# Reading a Minibinder Interface on a YcfA Family Protein

The binder covers a surface of its target, a YcfA family protein, that runs from strands rich in arginine, lysine and histidine across loops to a neighboring helix. Our 89-residue minibinder lays helix 2 along the strands and helix 5 against the target's helix and loops.

Target sequence: MPKLSPIRGKEFIALLKKQGFSTVRQKGSHVRMEHSDGRKTSVPIHAGEQIGKGLLRKILRDVNLSPEEFSKLR

Starting binder: MSLEDEILENLKGVGAQLLEENGLPPSSKGINYVAELMALEVEDRFSKAEQRALARAGAESADAMRAMLEAKGINTDEAIEAWLLYDNQ

In silico complex, binder last:
């Protein structure tokens, strides 16, 4: 299993968009992402900050992507 | 103040309560983080009429607001978990 690496929130949002997710709303620094198949998650976007491994693993679980699948998409 | 802004401000009170209950400092960053996540869940699960009722409950007390959030299936422990995972990165 590849080790998860941090990713910037905006970079992660762009990756999710390529996977068919849409930005549906934003509240402060949190962006809600939804896919037509019912998958949804919230992605933090803080300038100059990255999403660390623990939170990234949680978000990947929300969107049904394994760490291995995610590493191939980066 | 808009309905959305009123709800968010009331959710900050709930957020502070949740952080303290979990032995965490009610920092402004933590409060905002948790409140924003709950606000997104409110927009997903509450109609506008229900949001107005939620705002009225929040004006009464954080406890009343929490009861309504939980009745709609909003998992407040999940918001705390997300903050902890973010803060510890």
């Amino acid at each position: 299993m590849p080790k998860l690496s941090p990713i910037r929130g905006k970079e992660f949002i762009a990756l999710l968009k390529k996977q068919g997710f849409s930005t549906v709303r934003q509240k402060g620094s949190h962006v809600r992402m939804e896919h037509s198949d019912g998958r949804k998650t919230s992605v933090p976007i803080h300038a100059g900050e990255q999403i660390g491994k623990g939170l990234l693993r949680k978000i990947l679980r929300d969107v049904n992507l394994s760490p291995e699948e995610f590493s191939k998409l980066r | 103040m808009s309905l959305e802004d009123e709800i968010l401000e009331n959710l900050k009170g709930v957020g502070a309560q949740l952080l303290e209950e979990n032995g965490l400092p009610p920092s402004s960053k933590g409060i905002n983080y948790v409140a924003e996540l709950m606000a997104l869940e409110v927009e997903d699960r509450f109609s506008k009429a229900e949001q107005r009722a939620l705002a009225r409950a929040g004006a009464e007390s954080a406890d009343a607001m929490r009861a309504m959030l939980e009745a709609k299936g909003i998992n407040t422990d999940e918001a705390i978990e997300a903050w902890l995972l973010y803060d510890n990165q």

Every structure and outcome here is a computed prediction, not an experimental measurement. Each candidate is compared with its parent, the best design so far.

## 1. Y86K/Q89Y

Q: Up, down, or flat: where does Y86K/Q89Y send predicted binding?

A: Down. In the parent, Y86 rests against target H46 and L55 and hydrogen-bonds to E49, while Q89 bonds to the target's backbone at Q50 and G52. The candidate cannot be placed reliably, and either swap could be responsible.

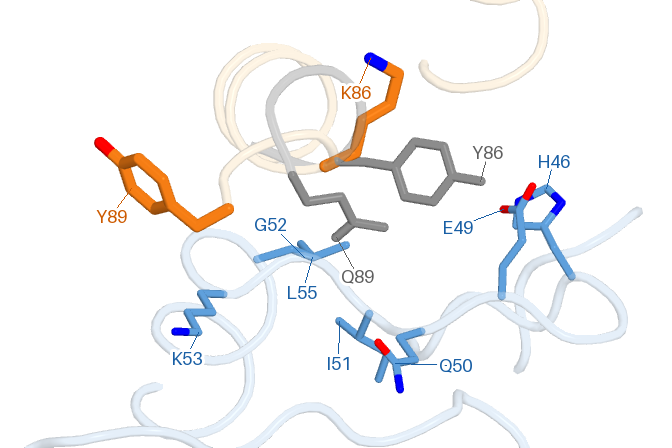
Y86K/Q89Y near target H46, E49, Q50 and G52, with old side chains gray, new ones orange and target residues blue. In every panel, a dashed line is a polar contact in that particular model; the text goes by what most predictions agree on, which may be fewer bonds.

## 2. E41M/Y86I

Q: Does E41M/Y86I retain less predicted affinity than the parent?

A: Yes, it retains less. Methionine cannot keep E41's salt bridge to target R32, and isoleucine lacks tyrosine's ring and hydroxyl. Either loss might explain why no convincing complex emerges.

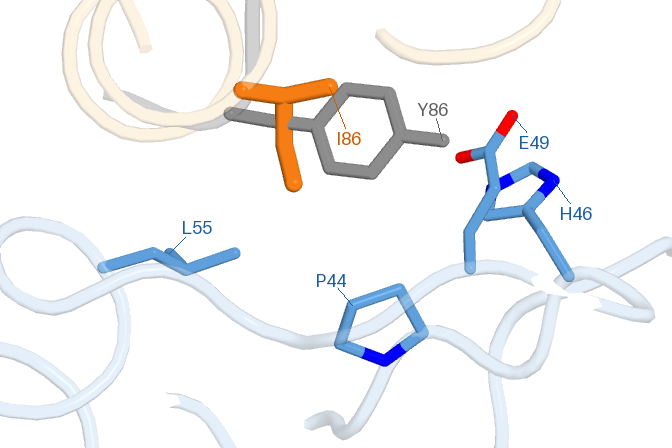
Y86I overlaid on the parent's pose, near target H46, E49 and L55.

## 3. E78Y/Y86S

Q: Is E78Y/Y86S predicted to help or hurt?

A: It hurts. Helix 5 gives up both E78's salt bridge to target K58 and the ring at 86. The binder's placement becomes uncertain, and we cannot separate the two effects.

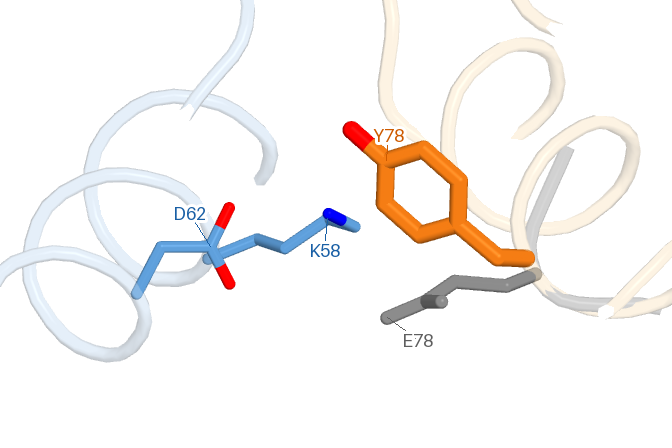
E78Y overlaid on the parent's pose, beside target K58 and D62.

## 4. D44E/L85N

Q: Does modelled binding rise, fall, or stay flat with D44E/L85N?

A: It falls sharply. The parent's D44 pairs with target R25, R32 and K40, while its L85 lies against target G54, L55 and K58. Glutamate's extra length or asparagine's polarity could spoil these fits, but no dependable structure shows which.

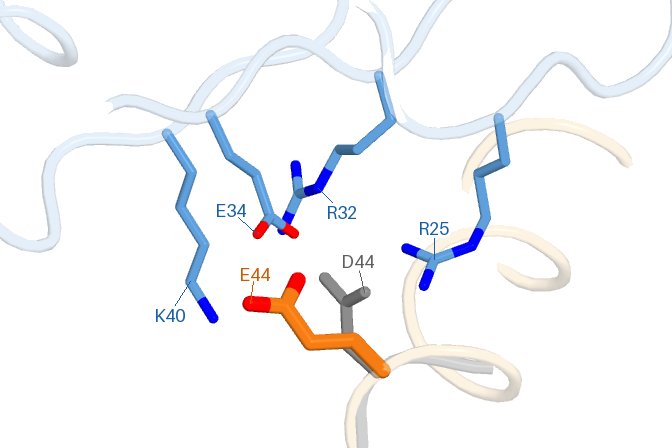
D44E overlaid on the parent's pose, among target R25, R32 and K40.

## 5. L37K

Q: Is L37K expected to keep less affinity than the parent?

A: Yes, far less. L37, on helix 2, presses against target H30, and this swap alone leaves the docking unresolved. A charged group is probably costly where leucine offered a nonpolar surface.

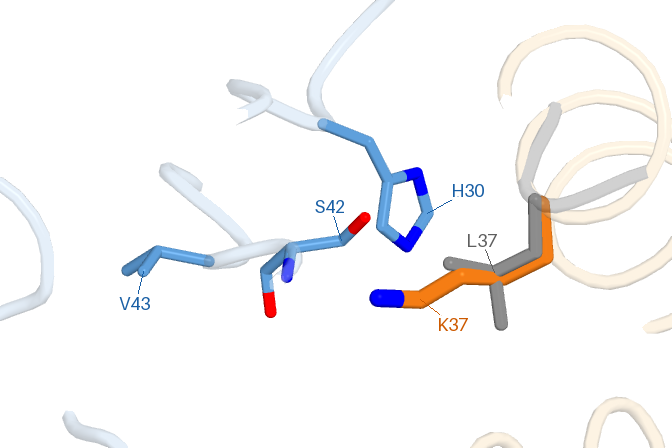
L37K overlaid on the parent's pose, near target H30 and S42.

## 6. D44Q/Y86R

Q: Does D44Q/Y86R help or hurt computed binding?

A: It hurts badly. Glutamine removes the charge facing target R25, R32 and K40, and arginine replaces the ring against target H46 and L55. Both are plausible causes, though the new contacts cannot be trusted.

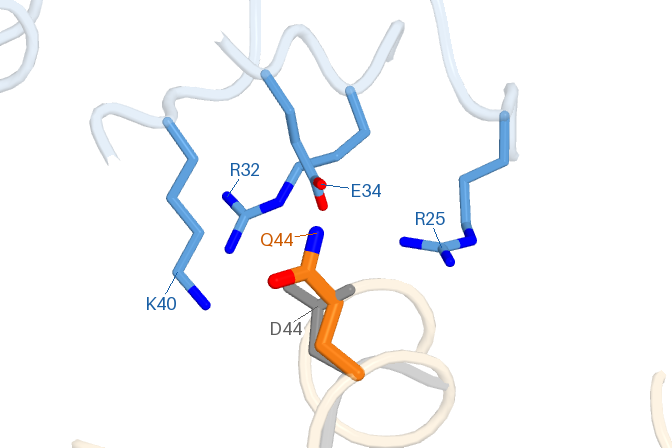
D44Q overlaid on the parent's pose, facing target R25, R32 and K40.

## 7. D63S/L84R

Q: Up, down, or flat: what is the prediction for D63S/L84R?

A: Up, and this candidate becomes the parent. Neither position 63 on helix 4 nor 84 on helix 5 touches the target consistently, before or after. The contacts do not explain the gain.

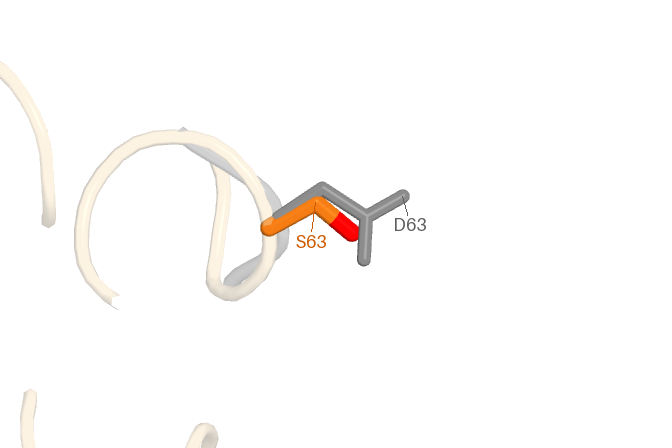
D63S, with no target residue close enough to draw.

## 8. E78S/Q89A

Q: Does E78S/Q89A hold less modelled affinity than the parent?

A: No, about the same, so the parent stays. S78 hydrogen-bonds to target K58 in place of a salt bridge, and A89 gives up glutamine's hold on the target loop. Elsewhere, binder E81 gains packing against target K58, while binder E43 loses its packing against target K27. Both original side chains appear dispensable here.

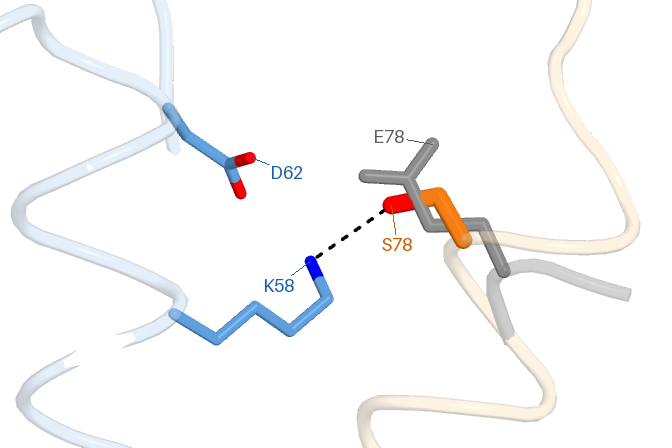
E78S beside target K58 and D62.

## 9. D44Q/Q89K

Q: Should we expect D44Q/Q89K to help or hurt?

A: It hurts greatly in the prediction. Neutral Q44 cannot form salt bridges with target R25 and R32, and no clear binding mode remains. Since Q89 just seemed dispensable, suspicion falls on D44Q, although lysine at 89 may carry its own cost.

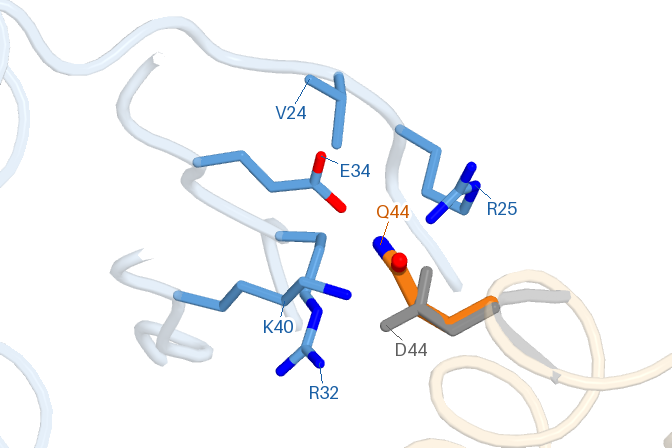
D44Q overlaid on the parent's pose, near target R25, R32 and E34.

## 10. Y86I

Q: With Y86I alone, is predicted binding up, down, or flat?

A: Far down, and now position 86 is isolated. Isoleucine is hydrophobic, yet the binder finds no reliable seat. The site probably needs tyrosine's flat ring against target H46 and L55, its hydroxyl for target E49, or both.

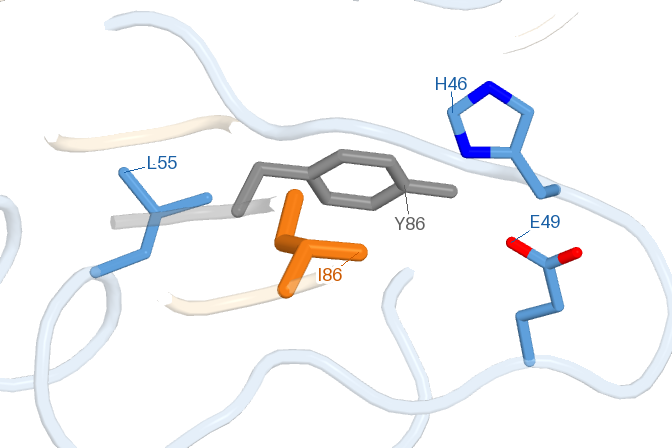
Y86I beside target H46, E49 and L55.

## 11. L37H

Q: Does L37H retain less computed affinity than the parent?

A: Yes, much less. Histidine might conceivably stack on target H30, but no credible arrangement appears. Like lysine, it differs from leucine in both polarity and shape, suggesting that this spot prefers a snug aliphatic group.

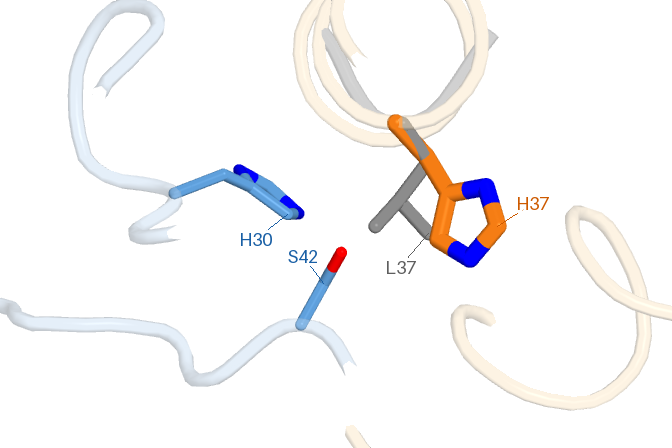
L37H beside target H30 and S42.

## 12. D44W/L85W

Q: Does D44W/L85W help or hurt in the model?

A: It hurts severely. One tryptophan removes the acid paired with target R25 and R32, and the other may crowd the target helix at G54 and L55. With the complex unresolved, we cannot divide the blame.

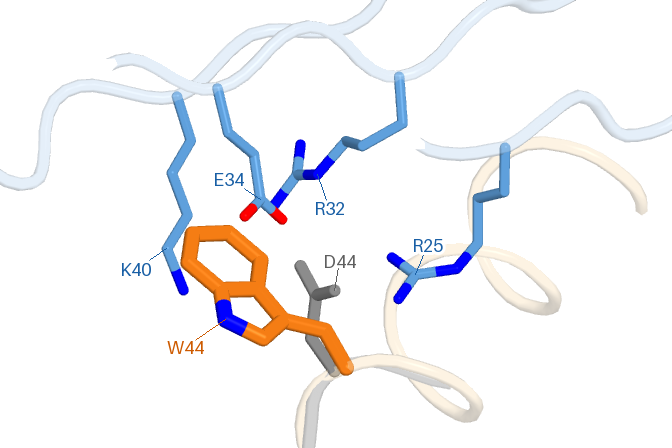
D44W overlaid on the parent's pose, among target R25, R32 and K40.

## 13. E20K/Y33F

Q: Does E20K/Y33F move expected binding up, down, or nowhere?

A: Up, and both swaps carry forward. Y33, on helix 2, lay against target H30; F33 keeps that contact and also meets target H46. Shedding the hydroxyl may let the ring settle between the histidines. Position 20 on helix 1 makes no lasting target contact either way, but its charge reversal could still contribute.

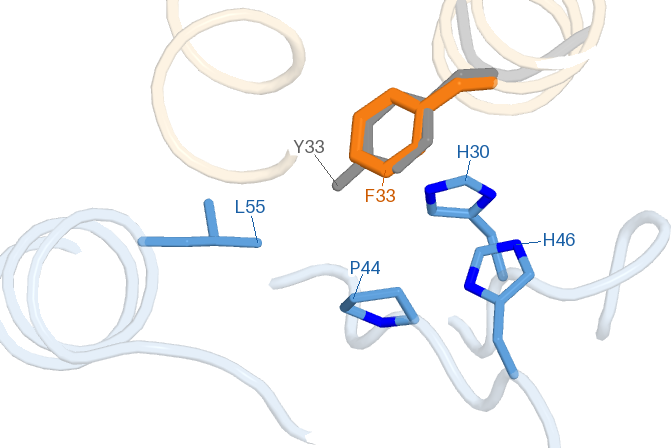
Y33F among target H30, P44, H46 and L55.

## 14. E4Y

Q: Is E4Y predicted to retain less affinity than the parent?

A: Yes, far less. E4, on helix 1, only grazes target K27. Tyrosine packs against that lysine, while binder L40 loses contact with target R32. That loss, or the removal of an acid near a positive surface, may outweigh the new packing.

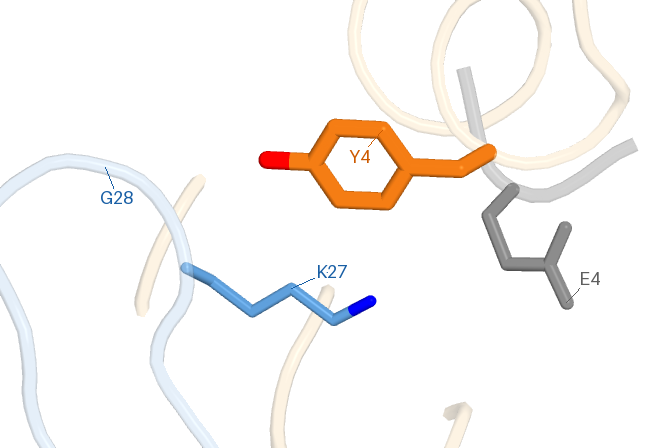
E4Y beside target K27 and G28.

## 15. E43D

Q: Does E43D help or hurt predicted binding?

A: It helps, giving us a new parent. E43 lay against target R25 and K27 but formed a salt bridge only with K27; the shorter aspartate bridges both. Binder E4 also pairs with target K27. Better charge pairing plausibly outweighs two losses: L40's packing against target R25 and Q89's bond to the backbone of target G52.

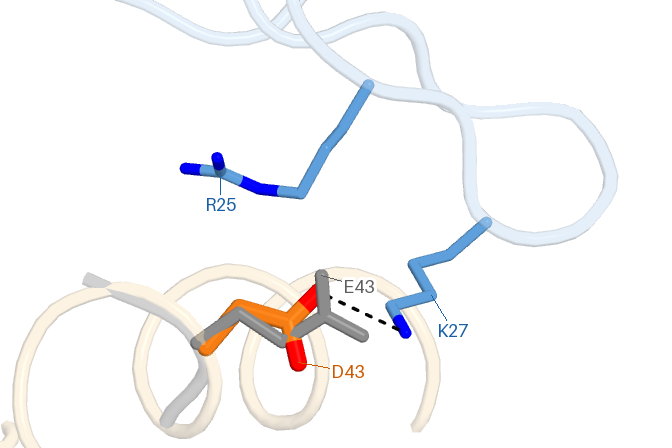
E43D beside target R25 and K27.

## 16. E41G/Y86N

Q: Up, down, or flat: how does E41G/Y86N affect computed binding?

A: Steeply down. Glycine removes the salt bridge to target R32 and may loosen helix 2. Asparagine is probably too short to replace Y86, which now touches target P44, H46, E49 and L55. No trustworthy complex is available to distinguish these costs.

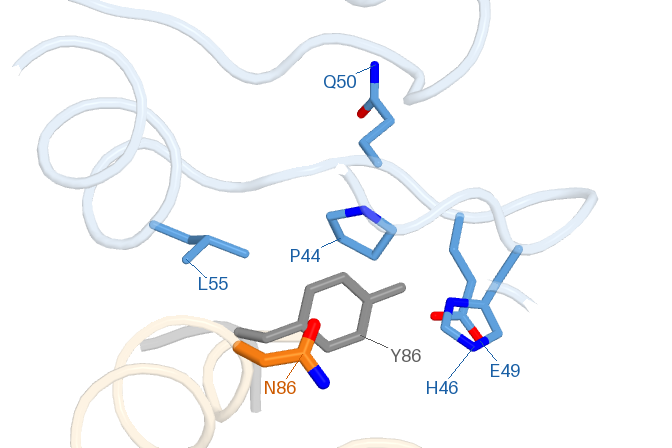
Y86N overlaid on the parent's pose, near target P44, H46, E49 and L55.

## 17. D44K/A82V

Q: Does D44K/A82V keep less modelled affinity than the parent?

A: Yes, far less. Lysine puts a positive charge where aspartate paired with target R25, R32 and K40, so repulsion is a likely cause. The docking is uncertain, however, and valine also adds bulk where A82 only brushed target L55 and K58.

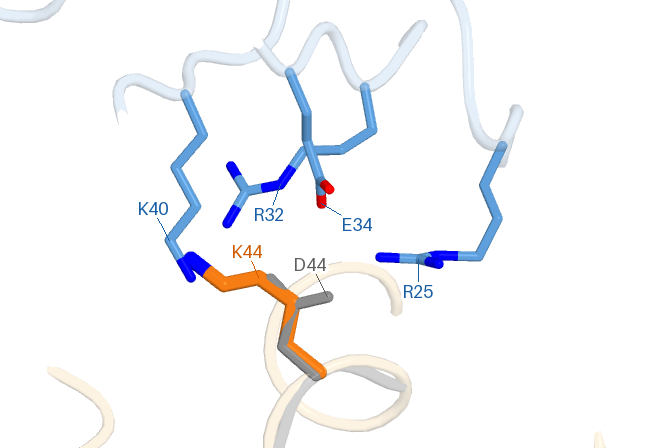
D44K overlaid on the parent's pose, facing target R25, R32 and K40.

## 18. K29Y/E36K

Q: Is K29Y/E36K expected to help or hurt?

A: It hurts heavily. On helix 2, K29 pairs with target E49, while E36 hydrogen-bonds to target H30 and the backbone of target S29. Tyrosine lacks the charge for the first job, and lysine cannot accept hydrogen bonds as glutamate does. Either could leave the binder without a definite placement.

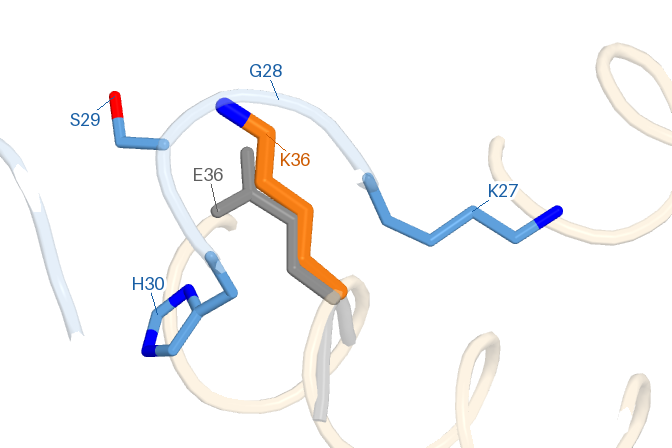
E36K overlaid on the parent's pose, near target K27, S29 and H30.

## What this target wants

The best design is candidate 15, which carries E20K/Y33F/E43D/D63S/L84R and is predicted to bind far better than the start.

Final binder: MSLEDEILENLKGVGAQLLKENGLPPSSKGINFVAELMALEVDDRFSKAEQRALARAGAESASAMRAMLEAKGINTDEAIEAWRLYDNQ

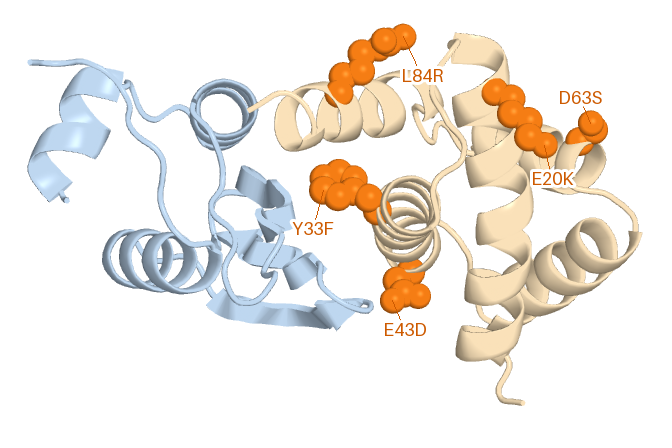
The final complex, with the target pale blue, the binder pale orange and side chains that differ from the start as orange spheres.

Along helix 2, the predictions favor acids facing the target's basic strands: binder E41, D43 and D44 engage target R25, K27, R32 and K40, supported by E4 from helix 1. At 43, aspartate outperforms glutamate. Around target H30, they favor nonpolar packing from binder F33, L37 and L40, with E36 supplying hydrogen bonds.

On helix 5, they favor leucine at 85 against the target helix and tyrosine at 86 for both packing and hydrogen bonding. Binder positions 78 and 89 appear more forgiving.

The clearest things to avoid come from single swaps: lysine or histidine at 37, isoleucine at 86 and tyrosine at 4. Every candidate replacing D44 also fares far worse in the predictions, though always alongside a second swap, so keeping that aspartate is a strong inference rather than an isolated result.